# A nanobody against ribosomal protein uL24

The binder covers a patch of strands and loops on bacterial large ribosomal subunit protein uL24. This surface mixes arginines and acidic side chains with nonpolar methionine and proline.

Target sequence: MNVKKNDEVMVIAGKDRSTRGRPRRGRVLEVRADSDRIIVDGINTMRRAVRQTQRIRQAGIVESPGPIHVSNVMLVCPNCDAPTRVGHRVRSNGRKVRVCKKCGKDVDE

Starting nanobody (VHH): QLQLVESGGGLVQAGGSMRLSCAASRNIIDFSMGWHRQAPGKQRELVAKISYTTTRYADSVKGRFTISRDNTKNTVYLQMNSLKVEDTAVYYCAAIDWFTGESYWGQGTQVTVSS

Computed backbone of the complex, before any changes:
């Protein structure tokens, strides 16, 4: 999986697909590697009724982002700010890092 | 398809402040916006950028410069405080289209910081 927590991504497919004037971008909050799904801030917002309980002082509607499939997004390169595919390289310290295929710079710090 | 016009440059004394504006010819909601600068004899360098939710600054300007955008006015700003002589440069507004990856540049505005 080429998407990590705290990446910025753009939704390119599915019901939350970006269109002109309605971009769908956000920060990855969670990666669910076993199901190839991610939680992206502000994307696939789900609304749940929350009942008042002794712990919950106020009943109401809670909104939170639901999971989307990783194939529906593209990484936004932090260096060139464009949606991009990634390659990989090994740094001198032995770490494998992602490389932006548009600008050639490392995506990982 | 996108035209960018910078304004607000000029002469300012060291320690002073200046605000640059960049007016876009159309809606910028689909764009990342930024400021670059080029001093005489040097390569153009990133000063600040603002994407959907995040900002980023060159180390040389952190804590002194602030980028902001107003999508309702199609305008991007660079507030420059505590100016130094080494901030003297032509400042360029830049935009990157999120859908195509194409870059657009303004004509630049001169900022001159005198001691």
């Amino acid at each position: 999986m080429n998407v990590k927590k705290n990446d910025e991504v753009m939704v390119i497919a599915g019901k939350d697909r970006s269109t002109r004037g309605r971009p769908r971008r956000g920060r990855v909050l969670e990666v669910r590697a076993d199901s190839d799904r991610i939680i992206v801030d502000g994307i696939n917002t789900m609304r749940r009724a929350v009942r008042q309980t002794q712990r919950i002082r106020q009943a109401g509607i809670v909104e939170s982002p639901g999971p989307i499939h990783v194939s529906n997004v593209m990484l936004v390169c932090p260096n060139c700010d464009a949606p991009t595919r990634v390659g990989h390289r090994v740094r001198s310290n032995g770490r494998k890092v992602r490389v932006c295929k548009k600008c050639g710079k490392d995506v990982d710090e | 398809q996108l035209q960018l016009v910078e304004s607000g440059g000029g002469l300012v004394q060291a320690g002073g402040s200046m605000r640059l504006s960049c007016a876009a010819s159309r809606n910028i909601i689909d764009f990342s916006m930024g400021w670059h600068r080029q001093a005489p004899g040097k390569q153009r360098e990133l000063v600040a950028k603002i994407s959907y939710t995040t900002t980023r600054y060159a180390d040389s300007v952190k804590g002194r410069f602030t980028i902001s955008r107003d999508n309702t006015k199609n305008t991007v700003y660079l507030q420059m405080n505590s100016l130094k002589v080494e901030d003297t440069a032509v400042y360029y507004c830049a935009a990157i289209d999120w859908f195509t990856g194409e870059s657009y540049w303004g004509q630049g505005t001169q900022v001159t910081v005198s001691s």

All structures here are modelled, and the effects on binding are computed estimates that no experiment has checked. Numbering runs sequentially along each chain, without an antibody scheme. Mutated residues belong to the binder, and the partners they contact belong to the target. Each variant is made from, and compared with, the best design so far, called the working design.

## CDR1 and CDR3 against the target's loops

How do Ile29 to Tyr, Ser32 to Asp and Phe99 to Met look for binding?

Prediction: Poor; modelled binding deteriorates sharply. Originally, Ile29 rests on target Gly21, Ser32 on Asp81, and Phe99 across Met10, Ser18, Thr19 and Arg20. The variant cannot be placed reliably. Losing the broad ring and putting an acid beside Asp81 are both plausible costs.

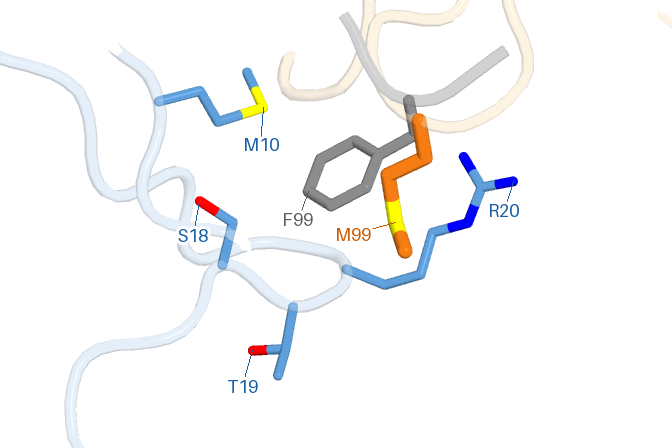
Phe99 to Met, with the old side chain gray, the new one orange, and target Met10, Ser18, Thr19 and Arg20 blue. The close-ups each come from a single predicted structure, whose polar contacts are dashed; the text goes by what most predictions agree on, which may be fewer bonds.

True or false: Ser32 to Tyr with Phe99 to Glu would boost affinity.

Prediction: False; expected affinity drops steeply, so the starting design stays. No dependable pose emerges. Glutamate probably cannot reproduce the packing of Phe99, and tyrosine may crowd target Asp81.

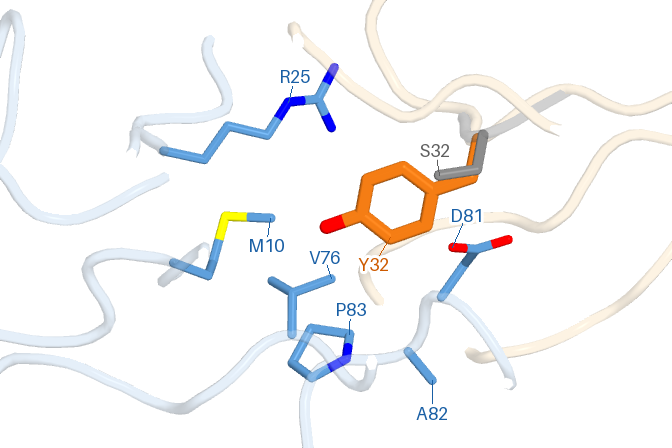
Ser32 to Tyr, near target Arg25, Asp81 and Ala82.

## CDR2 and the target's strands

Do Tyr52 to Glu, Thr54 to Ile and Trp98 to His weaken the interaction?

Prediction: No, the modelled interaction tightens, and this becomes the working design. Tyr52 has no consistent partner, whereas Glu52 hydrogen-bonds to the target's Arg25 backbone. Thr54 only grazes Glu8, while the larger Ile54 lies against Glu8 and Arg27. His98 keeps tryptophan's contacts with Pro23 and Arg25 and adds a hydrogen bond to Arg25. Any of the three could contribute.

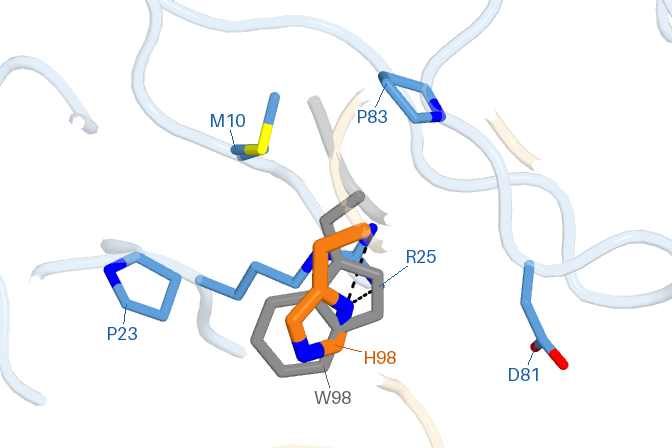
Trp98 to His, beside target Pro23 and Arg25.

Should Ile54 to Val and Arg56 to Gly go into the affinity-maturation round?

Prediction: No; they seem to undermine binding. Valine, one carbon shorter, keeps target Glu8 but misses Arg27, and glycine gives up arginine's contact with Pro78. The loss probably reflects the smaller surface covered.

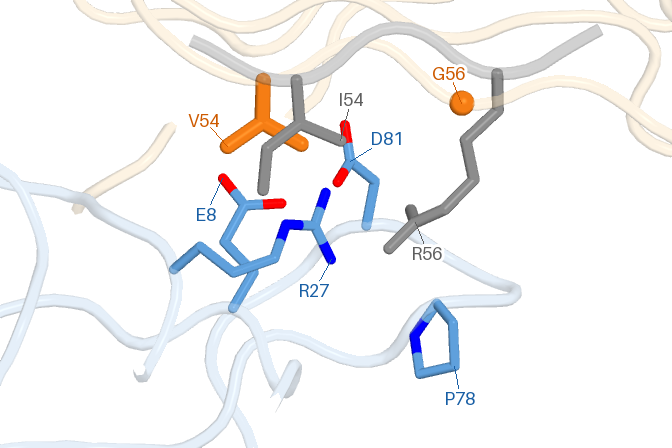
Ile54 to Val and Arg56 to Gly, with target Glu8, Arg27 and Pro78.

## Around target Asp81

How do Ser32 to Thr and Ile96 to Ser look for binding?

Prediction: Promising: computed binding improves, and both mutations join the working design. Ser32 by now only brushes target Asp81, while threonine, with its extra methyl group, sits against it. Ser96 keeps isoleucine's contact with Asp81, and a small hydroxyl side chain may suit that charged neighbour better.

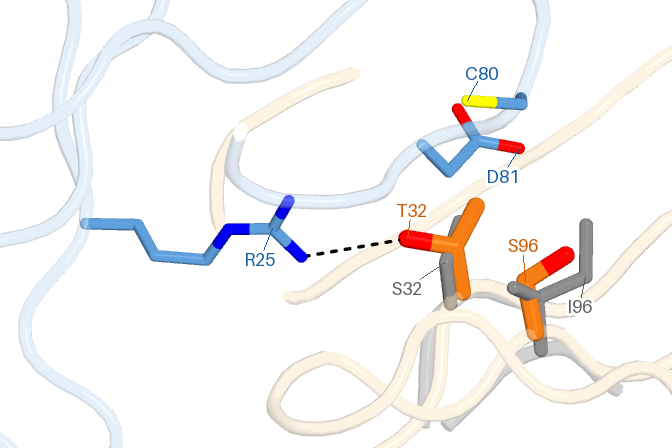
Ile96 to Ser and Ser32 to Thr, with target Arg25, Cys80 and Asp81.

True or false: Thr32 to Asn with Arg56 to Ser would raise affinity.

Prediction: False; expected affinity falls a long way. Asn32 stays against target Asp81 and adds a hydrogen bond to its backbone, but Ser56 loses arginine's bond to the Pro78 backbone. Binder Ser96 also leaves Asp81, and binder Thr100 loses its backbone bond to Lys102. These losses apparently outweigh the gain.

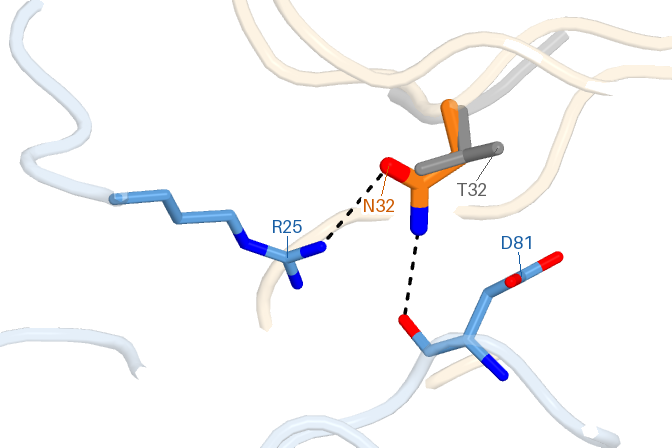
Thr32 to Asn, with target Arg25 and Asp81.

Do Thr32 to Asn and Lys49 to Asn weaken the interaction?

Prediction: Yes, they are expected to weaken it greatly. Thr32 and Lys49 both touch target Asp81, and the lysine forms a salt bridge with it while hydrogen-bonding to the Pro78 backbone. The variant's placement is uncertain, but a short, neutral asparagine is unlikely to replace that reach and charge.

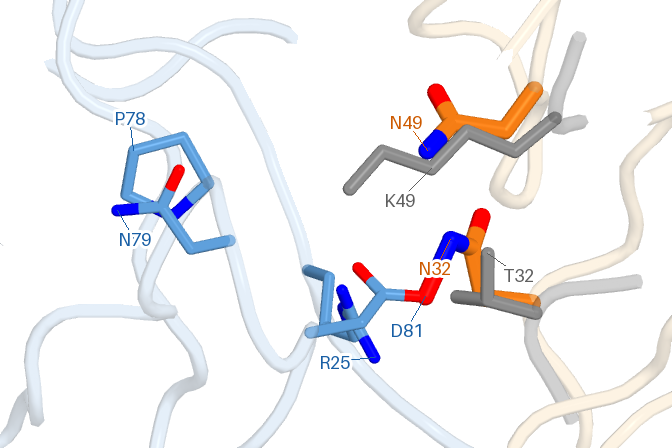
Thr32 to Asn and Lys49 to Asn, near target Arg25, Pro78 and Asp81.

Should Thr32 to His and His98 to Gln go forward into affinity maturation?

Prediction: No; they appear to reduce binding. His32 keeps target Asp81 and adds hydrogen bonds to Glu8 and Arg25. Gln98 retains the Arg25 contacts, adds a backbone bond there and reaches Pro23. Although binder Ser96 loses Asp81, the contacts do not readily explain the decline.

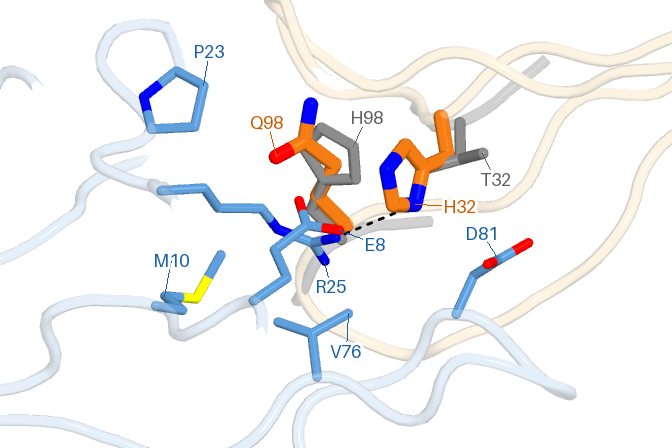
His98 to Gln and Thr32 to His, with target Glu8, Pro23, Arg25 and Asp81.

## Across the charged surface

How do Lys49 to Tyr, Glu52 to Val and Thr53 to Asp look for binding?

Prediction: Poor; modelled binding is far weaker, with no trustworthy pose. Tyrosine cannot keep lysine's salt bridge to target Asp81. Thr53 touches Arg25 and hydrogen-bonds to Glu8, which might repel an aspartate. Glu52 now only skims Pro23, so it seems to have less to lose.

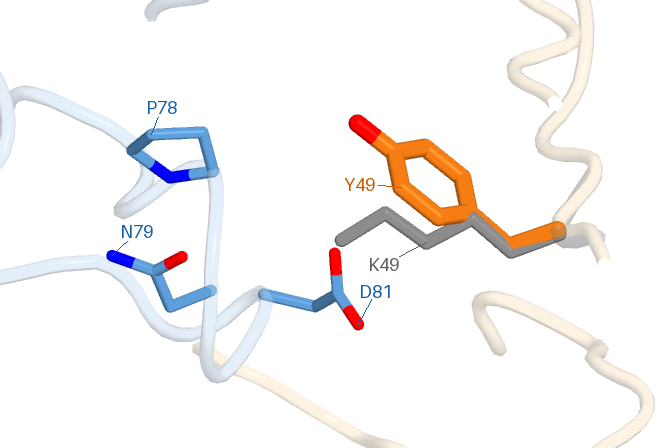
Lys49 to Tyr, laid onto the earlier design's pose, with target Pro78, Asn79 and Asp81.

True or false: Ile29 to Asp, Ser96 to Arg and Thr100 to Ser would boost affinity.

Prediction: False; computed affinity goes far down. Ile29 lies against target Gly21 and Pro23, which aspartate scarcely reaches. Arg96 trades Asp81 for packing and a hydrogen bond at Cys80, and Ser100 lacks the backbone bond to Lys102. The new contacts apparently fail to compensate.

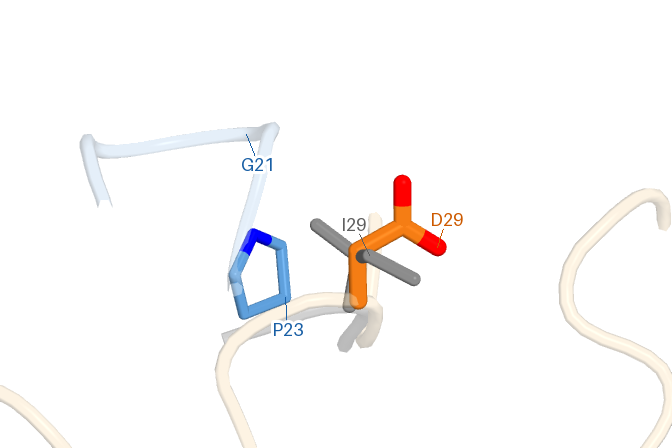
Ile29 to Asp, beside target Gly21 and Pro23.

Do Thr32 to Arg and Ser96 to Tyr weaken the interaction?

Prediction: Yes, the modelled interaction weakens. Both positions still touch target Asp81, and Arg32 gains salt bridges with Glu8 and Asp81. However, it also approaches the positive Arg25, and binder Thr100 loses its bond to Lys102. Repulsion or added bulk may outweigh the new ion pairs.

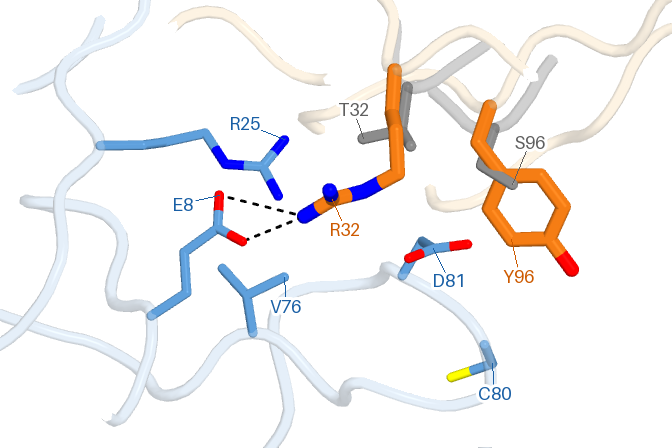
Thr32 to Arg and Ser96 to Tyr, with target Glu8, Arg25 and Asp81.

Should Lys49 to Val, Arg56 to Gln and His98 to Leu enter the maturation round?

Prediction: No; they seem to undermine binding severely, and the model finds no convincing arrangement. Valine cannot make lysine's salt bridge with target Asp81, and leucine's side chain cannot hydrogen-bond to Arg25. The bonds from Lys49 and Arg56 to the Pro78 backbone are also at risk.

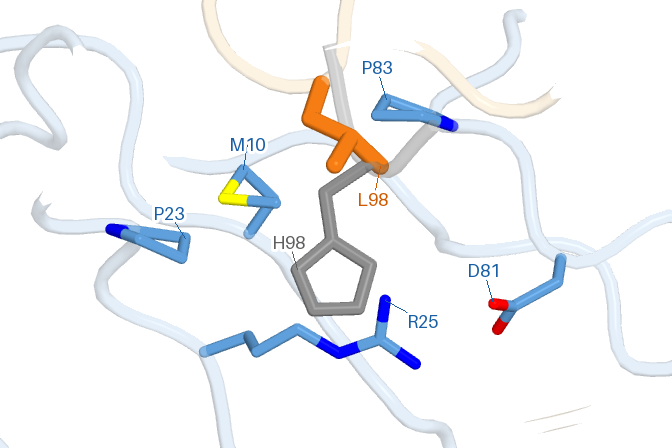
His98 to Leu, near target Met10, Pro23 and Arg25.

## CDR3 over target Met10 and Pro23

How do Phe31 to Tyr and His98 to Met look for binding?

Prediction: Promising: computed binding improves, and the working design takes both. Met98 lies along target Pro23 as well as Arg25, bonding to the latter through its own backbone. Its flexible chain may fit well here. Elsewhere, binder Asp30 regains a salt bridge with Arg20, while binder Ile29 leaves Pro23. Neither residue at 31 makes lasting target contact, though an indirect effect remains possible.

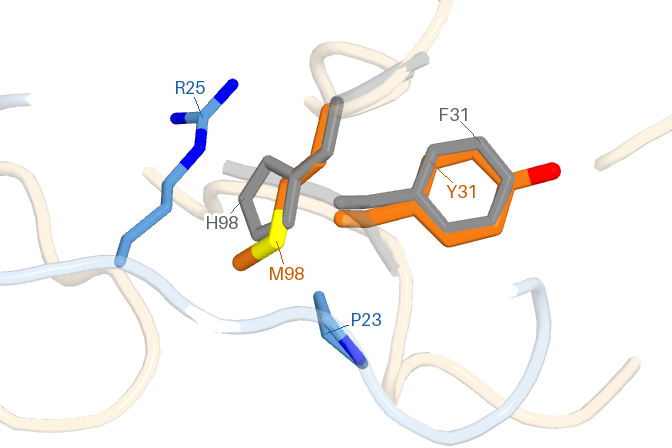
His98 to Met and Phe31 to Tyr, with target Pro23 and Arg25.

True or false: Ile29 to Pro with Phe99 to Val would increase affinity.

Prediction: False; expected affinity plunges, and the complex has no reliable geometry. Valine is probably too small to span target Met10, Ser18, Thr19, Arg20 and Pro23 as Phe99 does. Proline may also distort CDR1 where Ile29 meets Gly21.

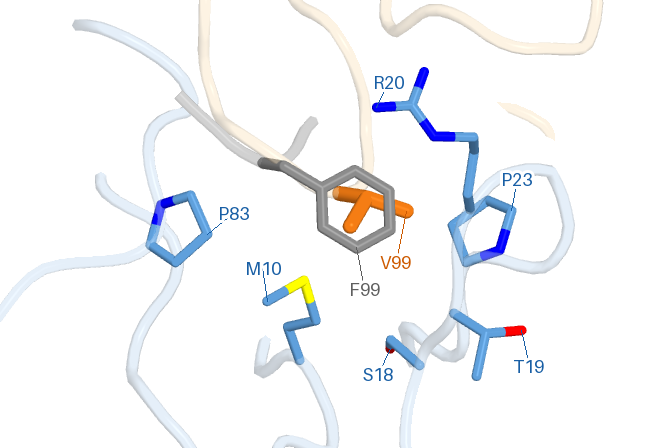
Phe99 to Val, with target Met10, Ser18, Thr19, Arg20 and Pro23.

Do Lys49 to Arg and Phe99 to Gly weaken the interaction?

Prediction: Yes, it is expected to be far weaker, and the binder cannot be positioned with confidence. Arginine preserves the charge facing target Asp81, though with a different shape. Glycine removes the whole ring from the Met10 patch, making it the likelier cause, but the two are not tested separately.

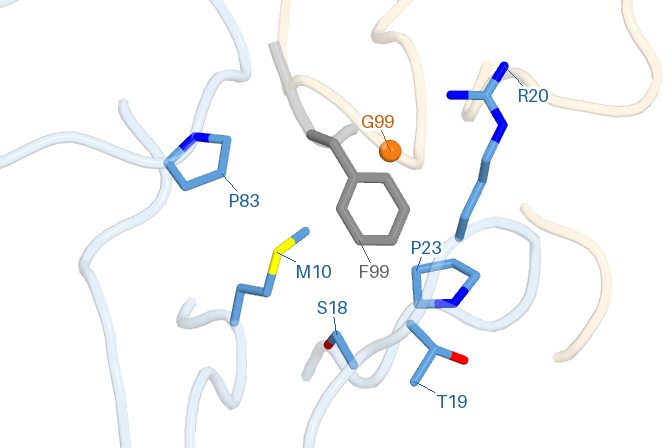
Phe99 to Gly, near target Met10, Arg20 and Pro23.

Should Ile54 to Val and Met98 to Trp go into affinity maturation?

Prediction: No; they seem to damage binding badly. Ile54 covers target Glu8, Gly26 and Arg27, whereas valine merely grazes Glu8 and Arg27. Trp98 adds contact with Met10 but loses the backbone bond to Arg25. Binder Thr32 and Ser96 also lose their hydrogen bonds to Arg25 and Asp81, respectively, perhaps because the large ring disturbs its neighbours.

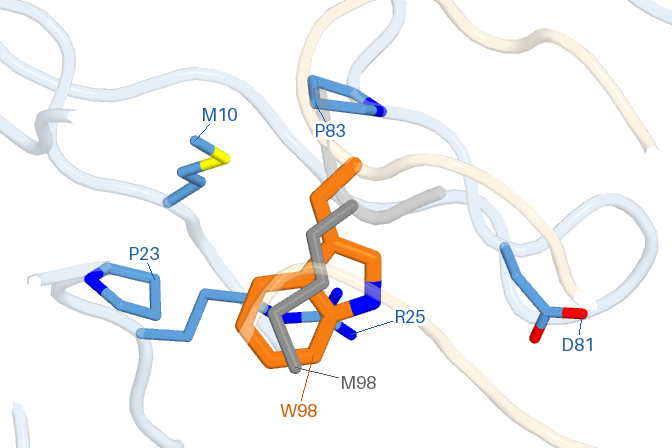
Met98 to Trp, with target Met10, Pro23, Arg25 and Asp81.

## The whole interface

The best design carries Phe31 to Tyr, Ser32 to Thr, Tyr52 to Glu, Thr54 to Ile, Ile96 to Ser and Trp98 to Met. It is predicted to bind far better than the start, with a confidently modelled interface.

Final sequence: QLQLVESGGGLVQAGGSMRLSCAASRNIIDYTMGWHRQAPGKQRELVAKISETITRYADSVKGRFTISRDNTKNTVYLQMNSLKVEDTAVYYCAASDMFTGESYWGQGTQVTVSS

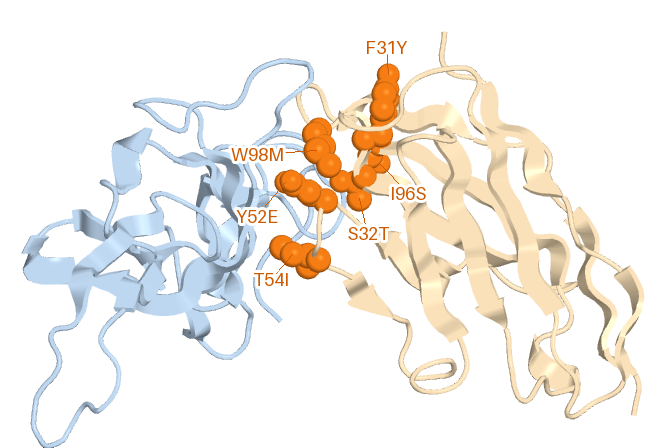
The final complex, with the target pale blue, the binder pale orange, and side chains that differ from the start as orange spheres.

The predictions favor a binder with an aromatic Phe99 over target Met10 and the Ser18 to Arg20 loop, a flexible Met98 along Pro23 and Arg25, and nonpolar isoleucines at 29 and 54 against Gly21 and the strands. Around target Asp81, they favor a positive Lys49 and small hydroxyl side chains at 32 and 96. The binder's acidic Asp30 and Asp97 pair with target Arg20, and its Thr100 backbone bonds to Lys102.

They disfavor variants that replace Phe99 or Lys49, shorten Ile54 or Arg56, or put bulky or charged residues at 32 and 96, even when new hydrogen bonds or salt bridges appear. Because every variant combines mutations, these preferences for single positions remain inferences.